# Learning the Interface of a DUF3060 Domain-Containing Protein

The target is a DUF3060 domain-containing protein from Xanthomonadales, and the binder is an 85-residue minibinder.

Target sequence: MSLLLRTSLLLALGALPFAVPAAKNSSVAEEAGQKMTVSQEGADVVHFCAELEDVSFVGSGNRIEANGPCRSVSIVGSDNSAVLMVQPERVSVDGNNNQVHWIPSDRPKPAITVNGRGNAVDRRKDE

Starting binder sequence: MSEREKFEEFLRELYEVVKEEAGDEVGDEELFKKFMKELAKKNEAWRDFFWTLIKNPKWKRRFLKSIREPENLKTFLRLYKKFVQ

Every structure and every binding outcome below was computed from a modeled interface, not measured at the bench.

## Trial 1: R to I at position 62

The first parent sequence was the starting design. Its R62, on the binder's helix 4, formed a salt bridge with the target's E65. The mutation replaced this long, positively charged side chain with a shorter, nonpolar one.

In simulations of the complex with the target, the I62 variant was predicted to bind less favorably than the parent sequence, which was therefore kept. The contacts of I62 could not be placed reliably. The likely reason is that isoleucine has no charge with which to answer E65.

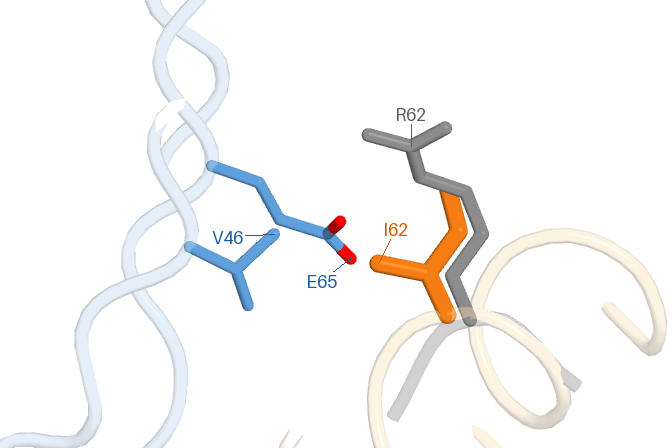
R to I at position 62 near the target's V46 and E65, with the old side chain in gray, the new one in orange and the target's residues in blue. Dashes in these pictures mark polar contacts in a single prediction; the text goes by what most predictions agree on, which may be fewer bonds.

## Trial 2: R to S at position 78

R78 lies on the binder's helix 5 and had no steady contact with the target. The mutation exchanged its long, charged side chain for a small polar one.

Basically, R to S at position 78 was predicted to push binding downward, and the parent sequence stayed in place. S78 also made no steady contact, but the modeled binder shifted. D48 lost its salt bridge with the target's R107, F63 lost contact with N67, and L79 lost contact with E51. These losses fit the weaker prediction, though they do not show how position 78 caused them.

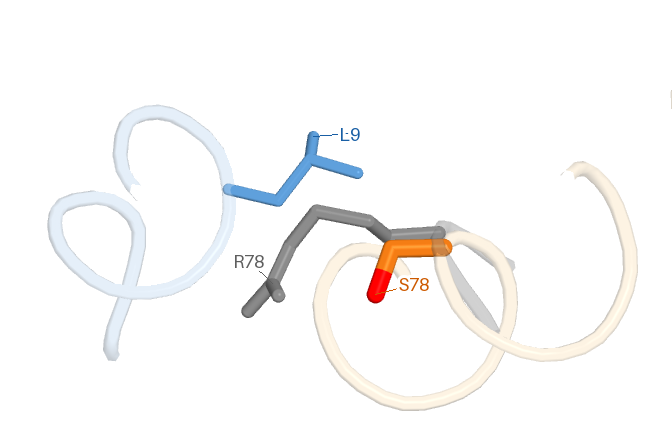
R to S at position 78, with the target's L9 drawn nearby.

## Trial 3: R to A at position 78

The same arginine, again without a steady target contact, was next replaced by alanine, which is small and nonpolar.

The predicted affinity conferred by R to A at position 78 trailed that of the parent sequence, so R78 was retained. The model gave no dependable contacts for A78. Serine and alanine both remove the positive charge, but with no steady partner seen for R78, the contacts do not explain the result.

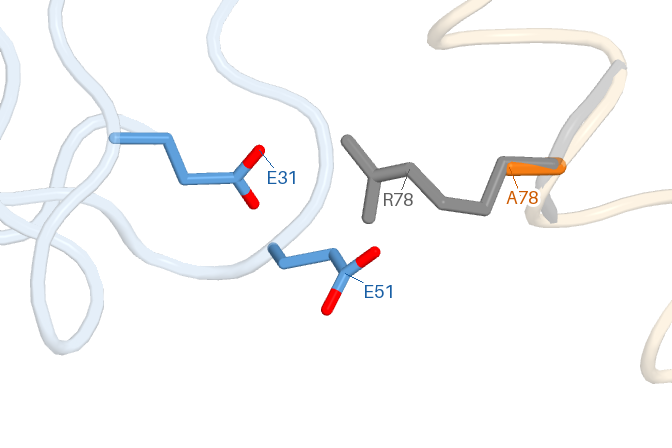
R to A at position 78, with the target's E31 and E51 drawn.

## Trial 4: R to E at position 62

This mutation returned to the salt bridge between the binder's R62 and the target's E65, and reversed the charge on the binder's side.

Owing to R to E at position 62, the complex was predicted to weaken, and the parent sequence was unchanged. The new side chain's contacts were not resolved. Glutamate and E65 are both negatively charged, so repulsion probably replaced attraction.

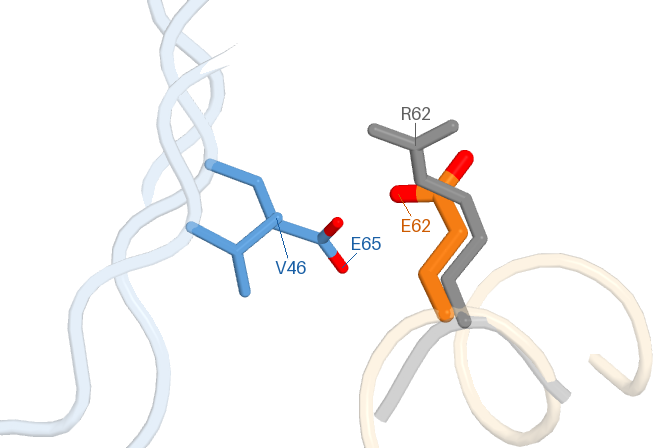
R to E at position 62 near the target's V46 and E65.

## Trial 5: F to L at position 49, F to R at position 63, N to D at position 72

On helix 3, the binder's F49 lay against the target's N67, G68, M85 and V86. On helix 4, F63 met F48 and N67. On helix 5, N72 had only a marginal contact with V46 and F48. The three mutations were made together.

Carrying them, the complex with the target appeared much less stable in the prediction than the parent sequence, which was kept. None of the new side chains could be placed with certainty. Losing two aromatic rings from a largely nonpolar surface may have contributed, but the trial cannot divide the blame.

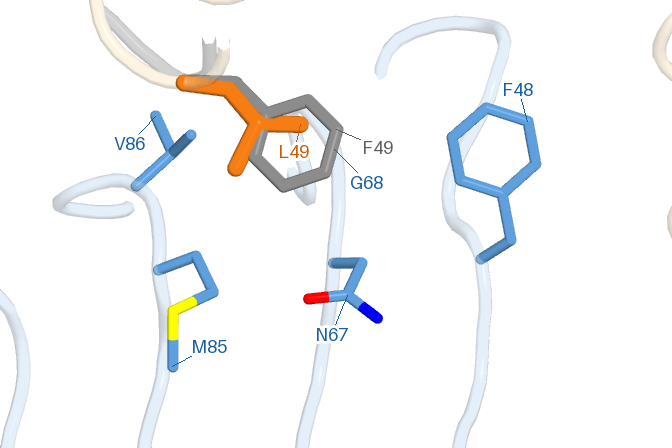
F to L at position 49 beside the target's F48, N67, G68, M85 and V86.

## Trial 6: W to V at position 59

W59, on the binder's helix 4, covered the target's V83, M85 and R124. Valine is also nonpolar, but much smaller and not aromatic.

Mutant: W to V at position 59; predicted classification: affinity-reducing. The parent sequence kept its tryptophan. V59 had no reliably modeled contacts, and its small side chain probably covers too little of the surface that W59 had filled.

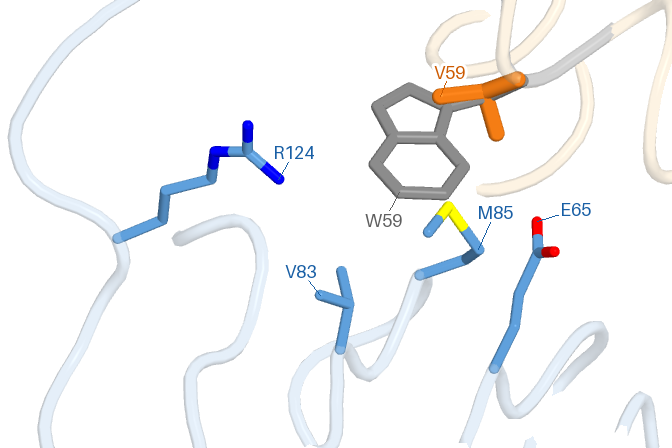
W to V at position 59 near the target's E65, V83, M85 and R124.

## Trial 7: R to Q at position 62

Here the binder's R62, partner of the target's E65, became glutamine. This side chain is polar and can hydrogen-bond, but it is uncharged.

In simulations of the complex with the target, the Q62 variant was predicted to bind less favorably than the parent sequence, so the arginine remained. The model did not settle the contacts of Q62. Polarity alone seems a poor substitute for a positive charge facing E65.

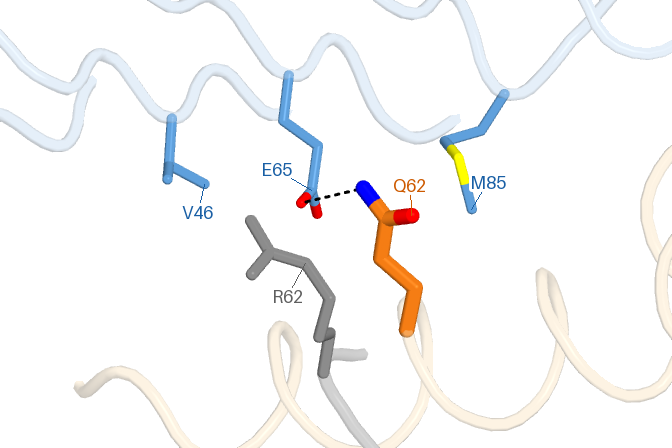
R to Q at position 62, with the target's V46, E65 and M85 drawn.

## Trial 8: W to Y at position 46, F to L at position 49, T to E at position 75

The binder's W46, on helix 3, touched the target's F48, A50 and P69 and hydrogen-bonded to the backbone of A50. F49 lay against N67, G68, M85 and V86, while T75, on helix 5, touched F48.

Basically, this trio was predicted to push binding downward, and the parent sequence stood. No new contact could be assigned with assurance. One plausible contributor is the negative charge that E75 would bring toward the aromatic F48, but the three effects were not separated.

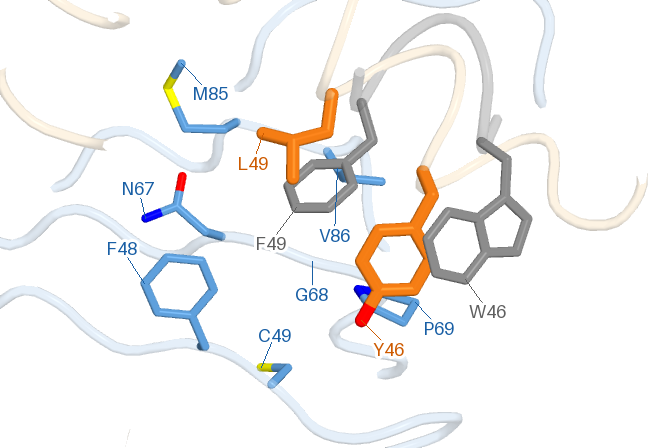
W to Y at position 46 and F to L at position 49 near target residues including F48, P69, M85 and V86.

## Trial 9: F to Y at position 49, E to Q at position 69, T to S at position 75

F49 touched the target's N67, G68, M85 and V86, and T75 touched F48. E69, in a binder loop, had no steady contact. All three replacements were close in size to the originals.

The predicted affinity conferred by the set roughly equaled that of the parent sequence, which was not replaced. Y49 kept all four neighbors and gained a hydrogen bond to N67. S75 still touched F48, and Q69 lightly met V46. W46 gained contact with G68, while F63 lost N67. Keeping an aromatic ring at position 49 probably helped preserve that part of the interface.

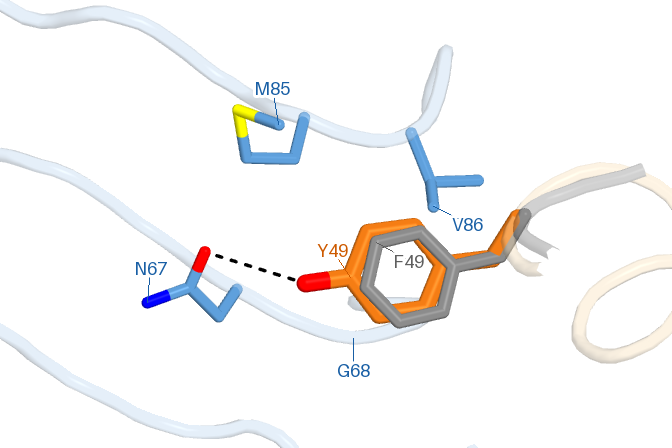
F to Y at position 49 beside the target's N67, G68, M85 and V86.

## Trial 10: D to Y at position 48, E to S at position 69, E to F at position 71

D48, on the binder's helix 3, formed a salt bridge with the target's R107. E69 in the loop and E71 on helix 5 had no steady contacts.

Owing to these three mutations, the complex was predicted to weaken greatly, and the parent sequence was retained. The new contacts remained unresolved. Tyrosine cannot supply the negative charge that D48 offered R107, a likely part of the loss, although the other two changes may also matter.

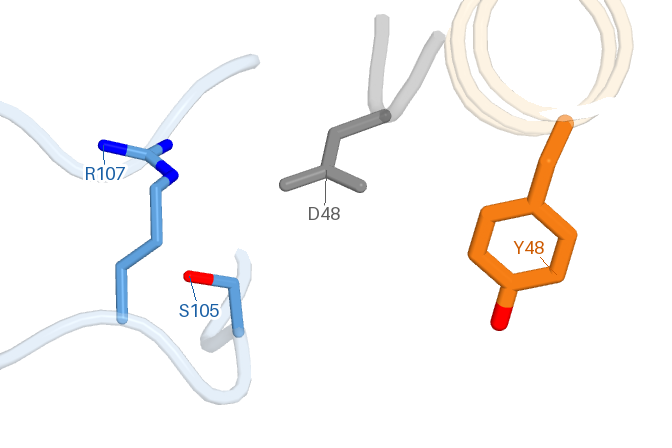
D to Y at position 48 near the target's S105 and R107.

## Trial 11: L to H at position 39, T to V at position 52, E to Q at position 69

L39, on the binder's helix 2, and E69, in the loop, had no steady target contacts. T52, on helix 3, touched the target's I103.

Carrying all three mutations, the complex with the target appeared much more stable in the prediction than the parent sequence. This variant became the new parent sequence. V52 kept I103 and added M85, Q69 made a slight contact with V46, and H39 touched nothing steadily. The binder also shifted, with D48 gaining a hydrogen bond to S105 and N72 gaining one to the backbone of V46. Nonpolar valine suits M85 and I103, but the gain cannot be credited to it alone.

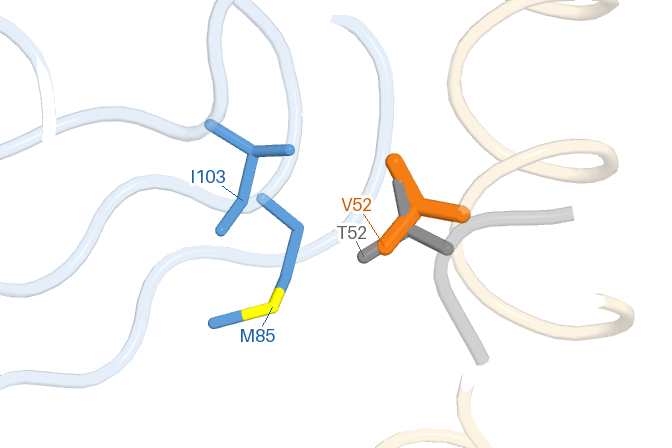
T to V at position 52 beside the target's M85 and I103.

## Trial 12: F to Y at position 76

In the new parent sequence, F76 on helix 5 lay against the target's F48. Tyrosine keeps the ring and adds a hydroxyl group.

Mutant: F to Y at position 76; predicted classification: strongly affinity-reducing. The parent sequence was kept. Y76 still touched F48, but the binder shifted. W46 lost F48 and gained G68, E44 lost R107, and D48 lost its hydrogen bond to S105. N72 gained a hydrogen bond to S26, and T75 gained contact with V28. The added polar group may fit poorly beside F48.

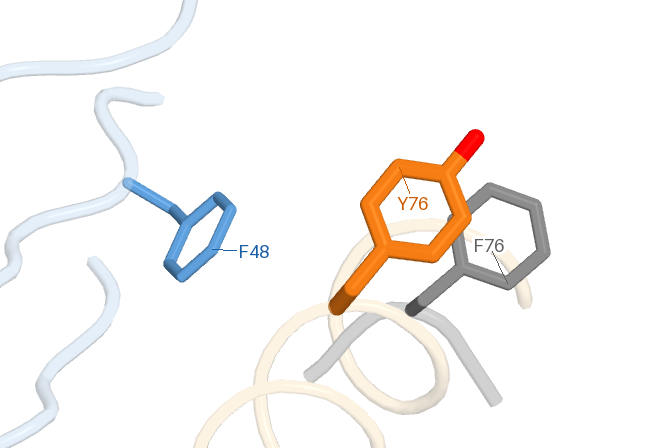
F to Y at position 76 beside the target's F48.

## Trial 13: E to M at position 44, S to K at position 66, T to F at position 75

E44, on the binder's helix 3, touched the target's R107. S66, on helix 4, touched V46, and T75, on helix 5, touched F48 and A50.

In simulations of the complex with the target, the triple variant was predicted to bind far less favorably than the parent sequence, which remained in use. The replacements had no trustworthy contacts. Removing a negative charge near R107 may have hurt, but the mutations were not tested apart.

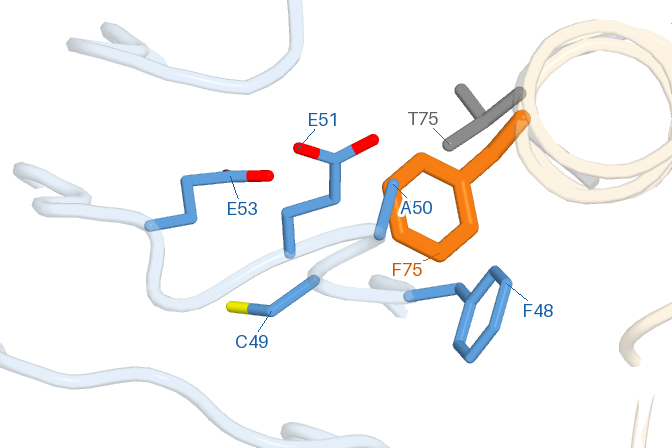
T to F at position 75 near target residues including F48, A50 and E51.

## Trial 14: R to N at position 62

R62 still formed its salt bridge with the target's E65. Asparagine is shorter and uncharged.

Basically, R to N at position 62 was predicted to push binding sharply downward, so the parent sequence kept R62. N62 did hydrogen-bond to E65, but the binder shifted, A45 lost P69, and N72 lost its hydrogen bond to the backbone of V46. A hydrogen bond without the positive charge was apparently not enough.

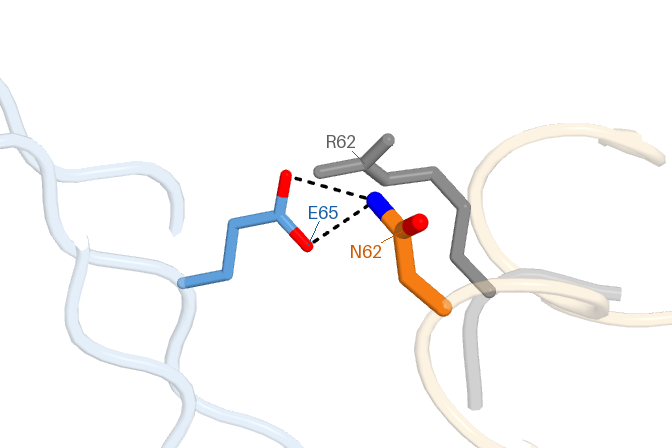
R to N at position 62 beside the target's E65.

## Trial 15: A to L at position 45, F to V at position 49, W to Y at position 59

On helix 3, A45 touched the target's P69, and F49 touched N67, G68, M85 and V86. On helix 4, W59 touched V83 and M85.

The predicted affinity conferred by this trio trailed far behind that of the parent sequence, which was left unchanged. L45 reached P69, R71 and R107, but V49 touched only G68, P69 and V86, and Y59 only M85. In the shifted pose, D48 came near the like-charged D106, F63 lost N67, S66 lost V46, and N72 lost its hydrogen bond to the backbone of V46. The smaller side chains at positions 49 and 59 probably cost some coverage, though no single mutation can be blamed.

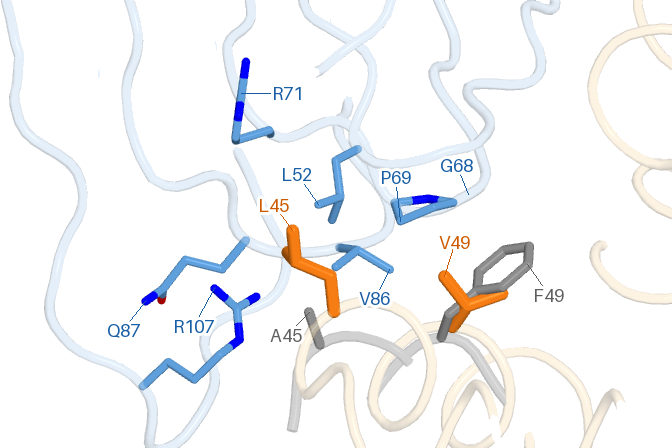
A to L at position 45 and F to V at position 49 near target residues including G68, P69, V86 and R107.

## Trial 16: L to I at position 11

L11, on the binder's helix 1, had no steady contact with the target. Isoleucine is equally nonpolar and differs only in branching.

Owing to L to I at position 11, the complex was predicted to strengthen greatly, and this variant became the parent sequence. I11 touched nothing steadily either. The binder shifted, K58 came near the like-charged R63, and D48 lost its hydrogen bond to S105. None of these contacts explains the gain.

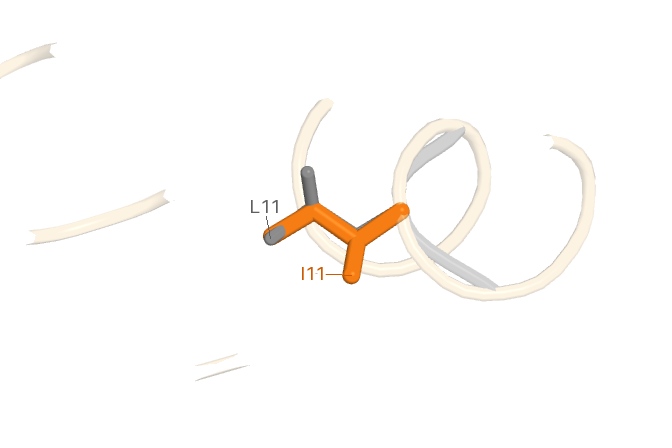
L to I at position 11, with no target residue close enough to be drawn.

## The best design

The overall best was the variant from trial 16, predicted to bind far better than the starting design. It carries L to I at position 11, L to H at position 39, T to V at position 52 and E to Q at position 69.

Final binder sequence: MSEREKFEEFIRELYEVVKEEAGDEVGDEELFKKFMKEHAKKNEAWRDFFWVLIKNPKWKRRFLKSIRQPENLKTFLRLYKKFVQ

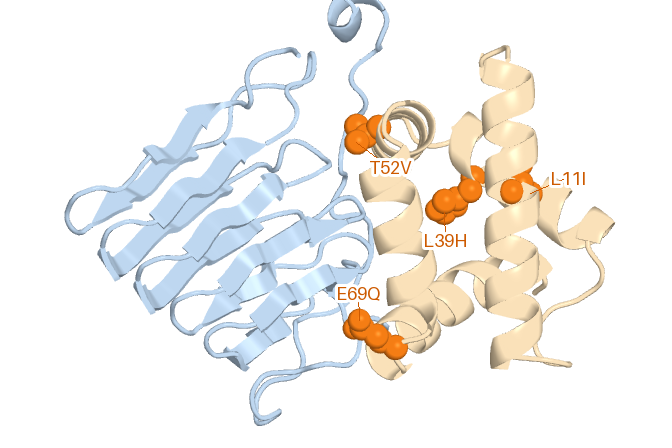
The whole final complex, with the target in pale blue, the binder in pale orange and the side chains that differ from the starting design as orange spheres.

## What this target wants from a binder

The predictions favor a positively charged arginine at position 62, facing the target's E65 and, in the final model, D44 as well. Isoleucine, glutamate, glutamine and asparagine were all predicted to be worse there. A negative charge at position 48 suits R107, although its replacement was tested only alongside other mutations.

Broad nonpolar contact matters too. W59 is favored over valine against V83 and M85. At position 49, an aromatic ring appears best beside N67, G68, M85 and V86: tyrosine was tolerated in a combination, while leucine and valine appeared only in combinations that lost. F76 is favored over tyrosine beside F48. F63 and W46 also meet F48, but their replacements were never isolated. Valine at position 52 matches M85 and I103, with its share of the gain unproven.

At position 75, a small side chain seems safer near F48, since serine appeared in a neutral set and glutamate and phenylalanine in losing ones. The predictions advise against removing the charge at position 62, shrinking W59, or assuming that residues without contacts are free to change. R78 was favored over both serine and alanine, and I11 over leucine, for reasons the contacts do not reveal.